# Side-chain substitutions in a minibinder for a Paenibacillus phosphohydrolase

The starting design is a helical minibinder of 75 residues, modelled against a metal dependent phosphohydrolase from Paenibacillus curdlanolyticus. All structures and changes in binding here are computer predictions, with no experimental measurement behind them.

Target sequence: MIPLSTLTKAILIATEIHDGQTDKGGNPYILHPLRLLTKASTEDERIVAVLHDVLEDTSYRLQDLVTDGFSQSILDALTALTKLEGESYESFIVRIKQNELATKVKILDIADNMDISRIPTPSEQDIKRIEKYQQALRILYR

Starting design: SRRARARGRAALERLSPEDREALIVAFVDQPEEERDLLFREFLEGLGPRLSPETRAWVVDLREMVAILAEEQAAQ

A model of the two together, with the target as the first chain:
């Protein structure tokens, strides 16, 4: 049996954690982090992109990632990408900005979330979310 | 099988070009033996813990990746 690469382990973890989650179009949520892979420039960026939402699930913890052997740079970025309890969205984005790897991945995340072509009839709430994302991008690109 | 292949092609046709590229980057570009191990872990390792809907999607995913890999090799 050959050992799994770090990226392959990340894909398996994300698929299990996102099991049963769907996007607005009814597709498996896992397609979102997989799309980010096409835009990421480095292996660390690809791994962080695949895993960027897994710590949002309270059943999965940072210690589980340590056990699976992910580097401290990856762990730090994932921690930065995980919103803290009570944290405003703006504070979250400002905190992400302090981590270069997290910033690069968050930009990809926002760009994918802003892709209105996957929303056949955008609601007023969808438009508000896009405005929030545009403000976030202004902060991240400073 | 031919029926599994037909279902996989139908599933692949429903994906956007961007989603098809995501499958290529995530799976097809991996070495074949690593791809085989990944799907073994999906279906035999994780499979019993996955919802029926996600397990069905993983089965379709394996077929889609096989089709894409064959198409890429034929270029």
């Amino acid at each position: 049996m050959i050992p799994l690469s770090t990226l392959t382990k990340a894909i398996l973890i994300a698929t299990e954690i996102h099991d049963g989650q769907t996007d607005k179009g009814g597709n498996p949520y896992i397609l979102h982090p997989l799309r980010l892979l096409t835009k990421a420039s480095t292996e660390d960026e690809r791994i962080v992109a695949v895993l960027h939402d897994v710590l949002e699930d309270t059943s999965y913890r940072l210690q589980d990632l340590v056990t699976d052997g992910f580097s401290q740079s990856i762990l730090d970025a994932l921690t930065a990408l995980t919103k803290l309890e009570g944290e405003s969205y703006e504070s979250f984005i400002v905190r992400i900005k302090q981590n270069e790897l997290a910033t690069k991945v968050k930009i990809l995340d926002i760009a994918d979330n802003m892709d209105i072509s996957r929303i056949p009839t955008p609601s007023e709430q969808d438009i508000k979310r896009i405005e929030k994302y545009q403000q976030a991008l202004r902060i991240l690109y400073r | 099988s031919r029926r599994a292949r037909a279902r996989g092609r139908a599933a692949l046709e429903r994906l956007s070009p961007e989603d098809r590229e995501a499958l290529i980057v995530a799976f097809v570009d991996q070495p074949e033996e690593e791809r085989d191990l990944l799907f073994r872990e999906f279906l035999e390792g994780l499979g019993p813990r996955l919802s029926p809907e996600t397990r069905a999607w993983v089965v379709d995913l394996r077929e889609m990746v096989a089709i894409l890999a064959e198409e890429q090799a034929a270029q």

The binder's second helix lies against target L34, R35, L37 and T38, with binder E18 and D19 forming salt bridges to basic residues. Its third helix follows the target from I2 to E16, placing L38, F42 and L46 along target T8, L12, T15 and E16. Beyond it, binder S51 and T54 hydrogen-bond to target D19, and binder W57 rests against target P28 and I30.

Each trial makes one substitution in the working design, the best so far, and is compared with it.

## 1. L50→K

L50→K is predicted to weaken binding greatly. In the loop after helix 3, the leucine lies against target D19. The lysine touches target E16 instead, without forming a salt bridge, and binder L46 loses its contact with that glutamate. A nonpolar side chain seems to suit this spot despite the nearby acids.

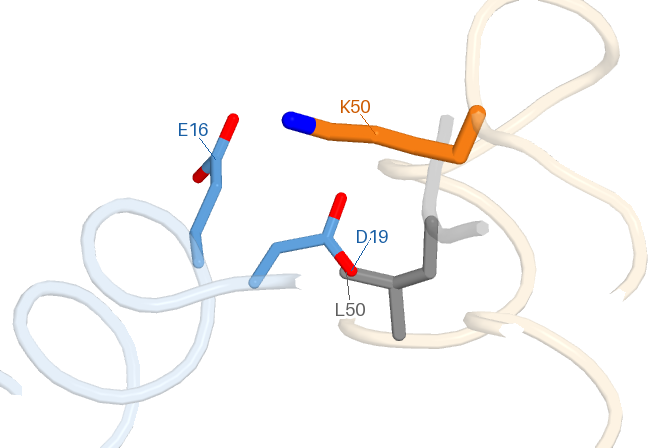
L50→K near target E16 and D19, with the old side chain in gray, the new one in orange and target residues in blue. Dashes in these pictures mark polar contacts in a single prediction; the text goes by what most predictions agree on, which may be fewer bonds.

## 2. E41→M

With E41→M, predicted affinity is lower. The methionine in helix 3 keeps the glutamate's contact with target L12 and adds target L4. However, binder L37 leaves target I2 and binder L50 leaves target D19, which may outweigh the added hydrophobic contact.

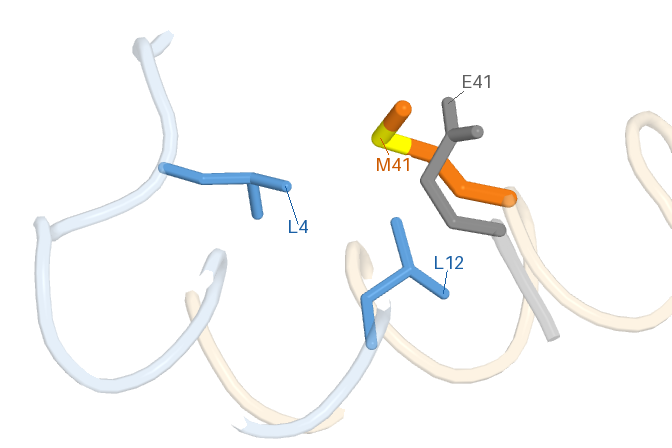
E41→M with target L4 and L12.

## 3. L46→V

The L46→V variant is predicted to bind more tightly. The leucine in helix 3 sits against target L12 and E16, which the shorter valine only grazes. Binder L50 now reaches target E16, although a few contacts elsewhere disappear, including binder T54's hydrogen bond to the target G20 backbone. Less bulk may let the neighbouring loop settle differently. V46 enters the working design.

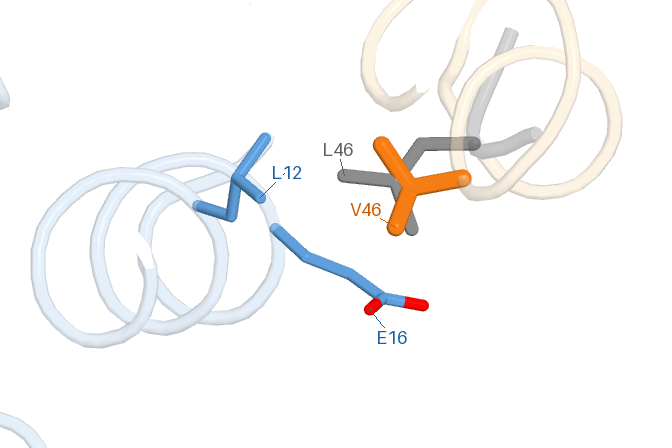
L46→V with target L12 and E16.

## 4. S51→T

Computed binding goes down with S51→T. Both loop residues hydrogen-bond to target D19 through backbone and side chain, and threonine adds some packing against it. No lost contact explains the result, though the extra methyl group may fit this turn less comfortably.

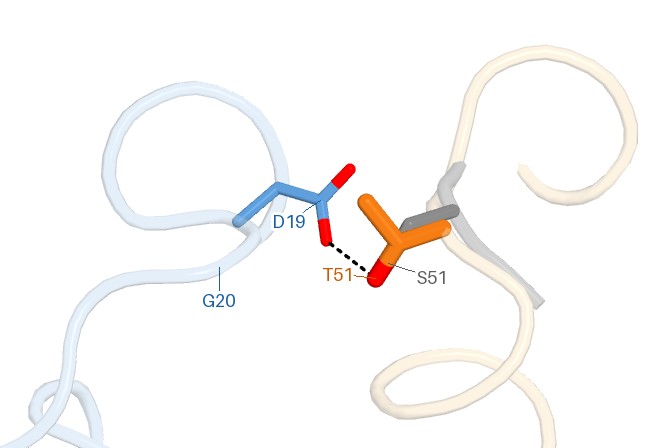
S51→T with target D19 and G20.

## 5. E34→Y

E34→Y is expected to reduce affinity. From helix 3, the glutamate hydrogen-bonds to target S5 and T8 and to the S5 backbone. Tyrosine leans against target I2 and S5 but makes none of these bonds. Its ring is probably a poor replacement for a carboxylate that can accept several hydrogen bonds at the start of a target helix.

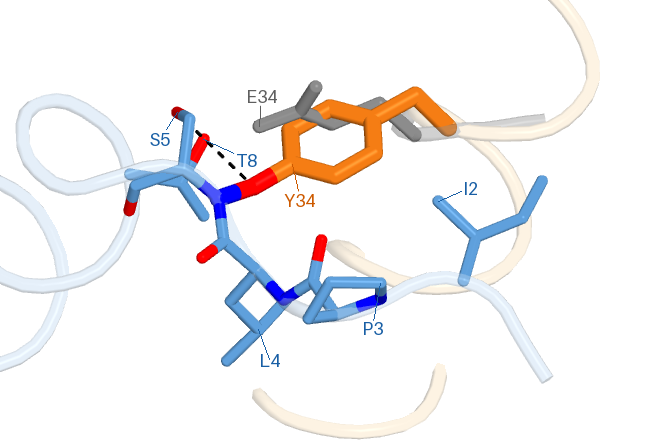
E34→Y with target I2, P3, L4, S5 and T8.

## 6. L23→V

Predicted affinity is essentially unchanged by L23→V. The leucine in helix 2 only brushes target L34, and valine has no lasting contact with the target, so there appears to be little to lose in this pose. The working design keeps L23.

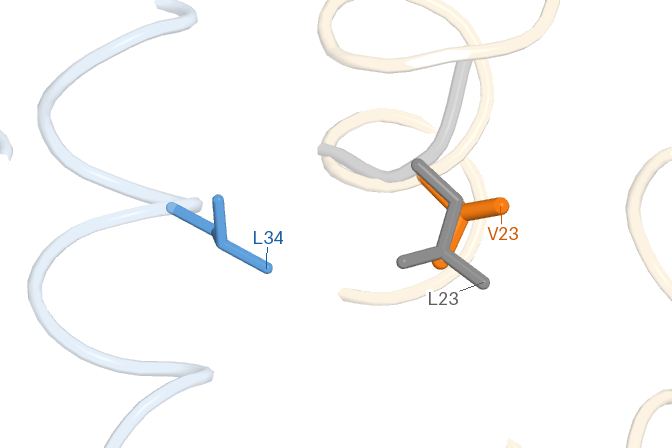
L23→V with target L34.

## 7. D19→M

The binder substitution D19→M is predicted to weaken binding sharply. This helix 2 aspartate touches target L31 and forms a salt bridge with target R35, whereas methionine meets target L34. Binder A22 also loses target L34 and R35, and binder V25 loses target T38. Removing the charge appears to unseat the helix from this basic patch.

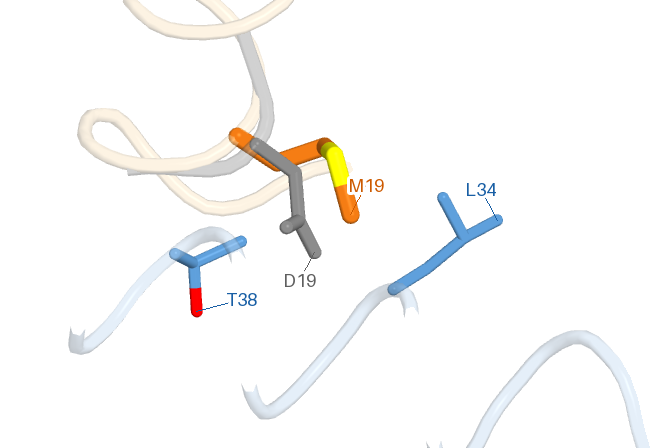
D19→M with target L34 and T38, the old binder overlaid on the new pose.

## 8. V46→A

Computed binding drops steeply with V46→A. Valine's light touch on target L12 and E16 vanishes, and new contacts from binder L37 and L38 do not make up for it. Taken with the leucine result, this suggests a preferred size at position 46, with leucine somewhat too bulky and alanine much too small.

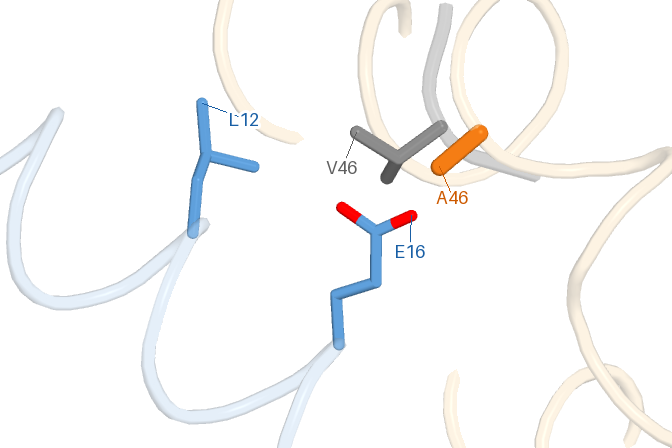
V46→A with target L12 and E16.

## 9. Q30→L

Q30→L is expected to enhance affinity. In the loop before helix 3, either side chain just skims target L7, so the local contacts do not explain the gain. Farther away, binder R14 gains a hydrogen bond to target N27 and binder L15 meets target L31. Meanwhile, the salt bridge from binder D19 to target R35 goes, as do binder A22's contacts with target L34 and R35. The benefit may come from a reseating of the binder. L30 is carried forward with V46.

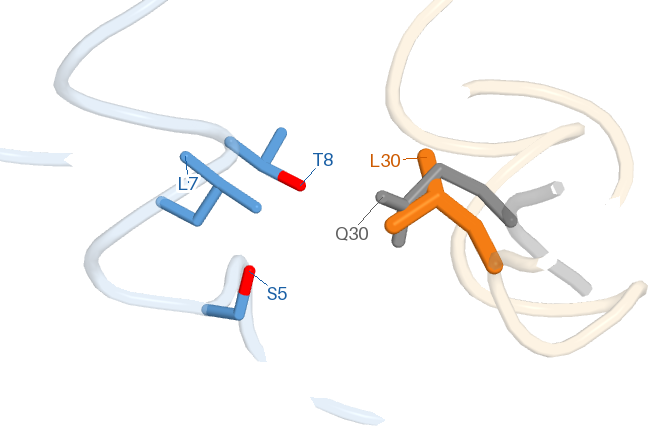
Q30→L with target S5, L7 and T8.

## 10. A26→V

The A26→V variant is predicted to bind far more weakly. The helix 2 alanine hardly reaches target T38, while valine presses against target L34 and L37. Binder R14 and L15 lose their new contacts with target N27 and L31. Binder E18 gains a salt bridge to target K39 but also approaches the like charge of target D112. The added bulk probably levers the binder out of its preferred position.

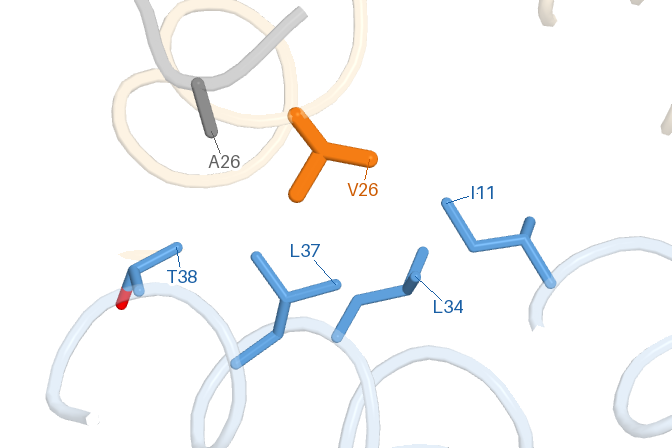
A26→V with target I11, L34, L37 and T38.

## 11. E18→S

E18→S makes no appreciable difference to computed binding. Although this helix 2 glutamate forms salt bridges in the starting design, it has no persistent target contact in the working design, and neither does serine. E18 stays.

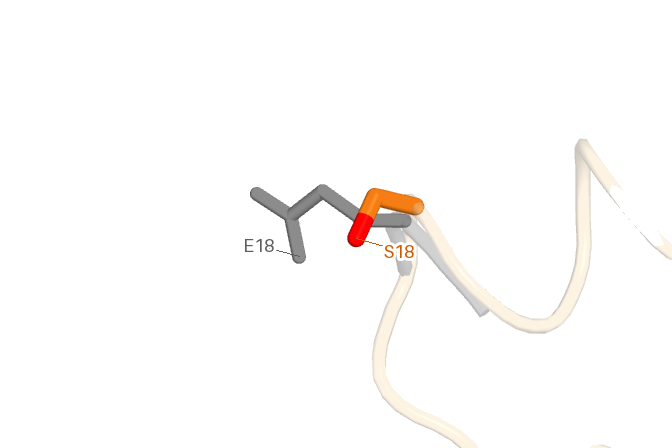
E18→S, with no target residue close enough to be drawn.

## 12. L15→I

Predicted affinity is lower after L15→I. From the loop before helix 2, leucine nestles against target L31 and R35, while isoleucine makes only glancing contact with them. Binder R14 also loses its packing against target N27, and binder W57 leaves target T15. Branching next to the backbone may leave too little reach.

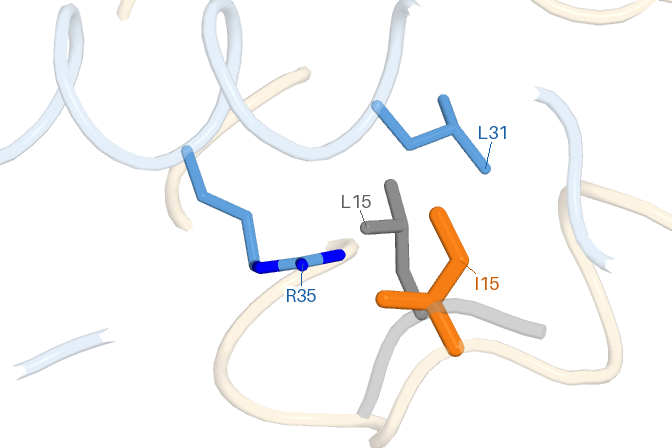
L15→I with target L31 and R35.

## 13. L38→I

L38→I is expected to reduce affinity substantially. The isoleucine in helix 3 retains leucine's contacts with target T8 and L12 and adds target I11, while binder W57 loses target T15. These changes hardly account for so large a drop. Isoleucine's different shape and weaker preference for helices may both contribute.

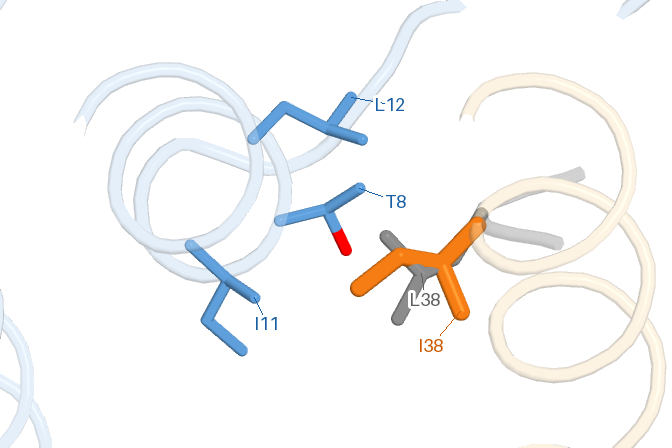
L38→I with target T8, I11 and L12.

## 14. S51→A

S51→A is predicted to weaken binding. The backbone hydrogen bond to target D19 survives, but the one from the hydroxyl is gone, and binder W57 loses contact with target T15. Since threonine also fares worse, the position seems to need both a hydroxyl and serine's small size.

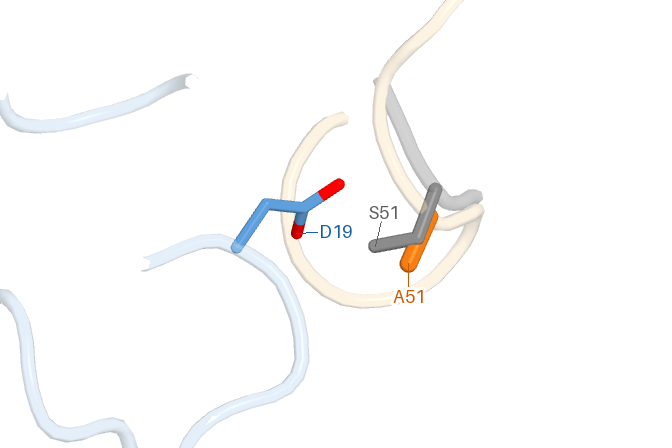
S51→A with target D19.

## 15. W57→V

With W57→V, computed binding goes down. The tryptophan in helix 4 spans target T15, I30 and L34, whereas valine just reaches the edges of target P28 and L31. Binder R14 and L50 also lose packing against target N27 and E16, respectively. Valine is probably too small to cover this largely hydrophobic surface.

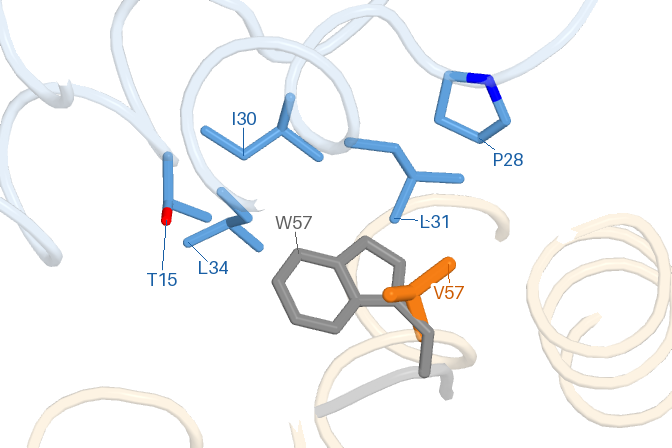
W57→V with target T15, P28, I30, L31 and L34.

## 16. L15→M

The L15→M variant is predicted to bind about as tightly as the working design. Methionine keeps the contact with target L31, though it gives up target R35 and binder R14 loses its packing against target N27. Set beside the isoleucine result, this suggests that reaching target L31 is what matters most here. L15 is retained.

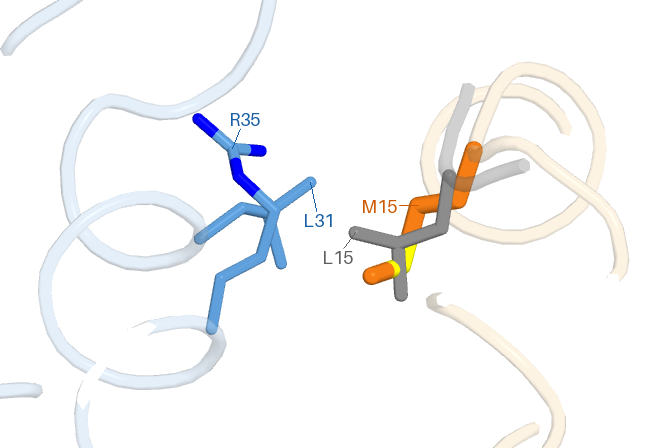
L15→M with target L31 and R35.

## 17. R49→K

R49→K is expected to reduce affinity. At the end of helix 3, arginine lies along target E16 and forms a salt bridge with it. Lysine comes only marginally into contact with target E16 and D19, and binder L50 loses E16 too. Positive charge alone seems insufficient without arginine's reach and broad guanidinium group.

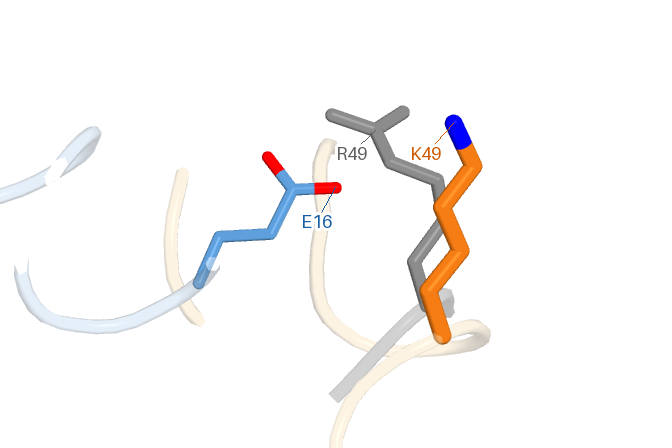
R49→K with target E16.

## 18. F42→L

F42→L is predicted to strengthen binding. The phenylalanine in helix 3 covers target I11, L12 and T15, and leucine keeps the last two. Binder L38 takes over target I11, binder L30 gains target T8, and binder L37 gains target P3. Removing the ring plausibly lets the helix sit more snugly. L42 joins the working design.

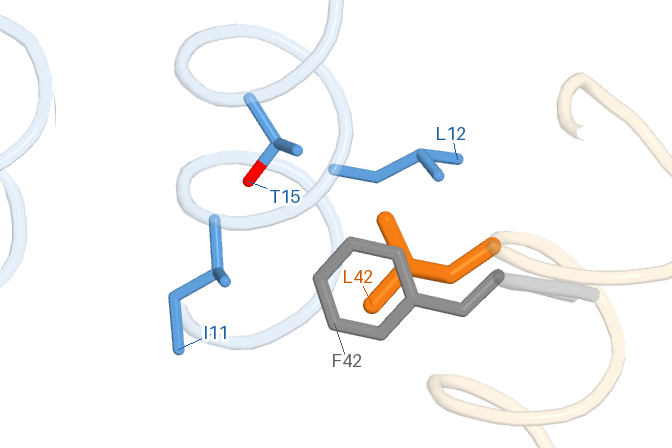
F42→L with target I11, L12 and T15.

## The final design

The best design overall carries Q30→L/F42→L/L46→V. Its predicted affinity is much higher than that of the starting design, and its interface is modelled with confidence.

Final sequence: SRRARARGRAALERLSPEDREALIVAFVDLPEEERDLLFRELLEGVGPRLSPETRAWVVDLREMVAILAEEQAAQ

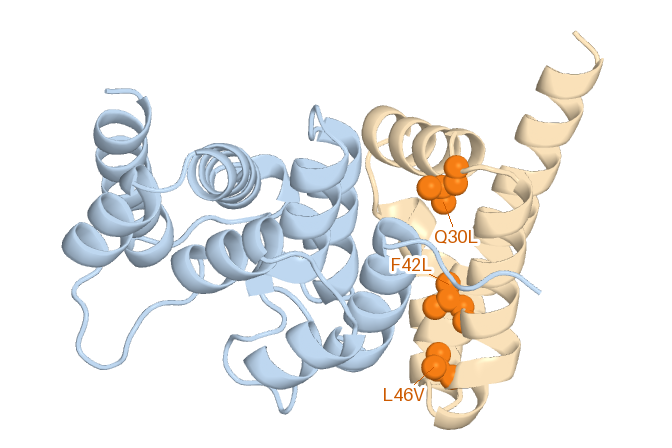
The final complex, with the target in pale blue, the binder in pale orange and the side chains of Q30→L/F42→L/L46→V as orange spheres.

## What this target wants from a binder

The predictions favor medium-sized aliphatic side chains along the target helix bearing T8, I11, L12 and T15: leucine at binder positions 38 and 42, and valine at 46. Leucine is also favored in the loops at 30 and 50. Binder position 57 suits a large aromatic spanning target T15, I30 and L34, while position 15 accepts leucine or methionine against target L31.

Around this core, the models prefer specific polar partners. Binder E34 hydrogen-bonds to target S5, binder R49 pairs with target E16, and binder S51 and T54 hydrogen-bond to target D19. Binder D19 faces target R35 and forms a salt bridge with target K39 in the final design. Binder R14 bonds to target G26 and N27, although its importance is untested.

The predictions argue against added bulk at binder positions 26 and 51, isoleucine at 15 or 38, lysine at 49 or 50, alanine at 46 or 51, and valine at 57. They also disfavor the nonpolar or aromatic replacements tried for the acids at 19, 34 and 41. Positions 18 and 23 tolerate the smaller residues tried. Throughout, a new local contact is a poor guide to predicted affinity unless the rest of the interface stays well seated.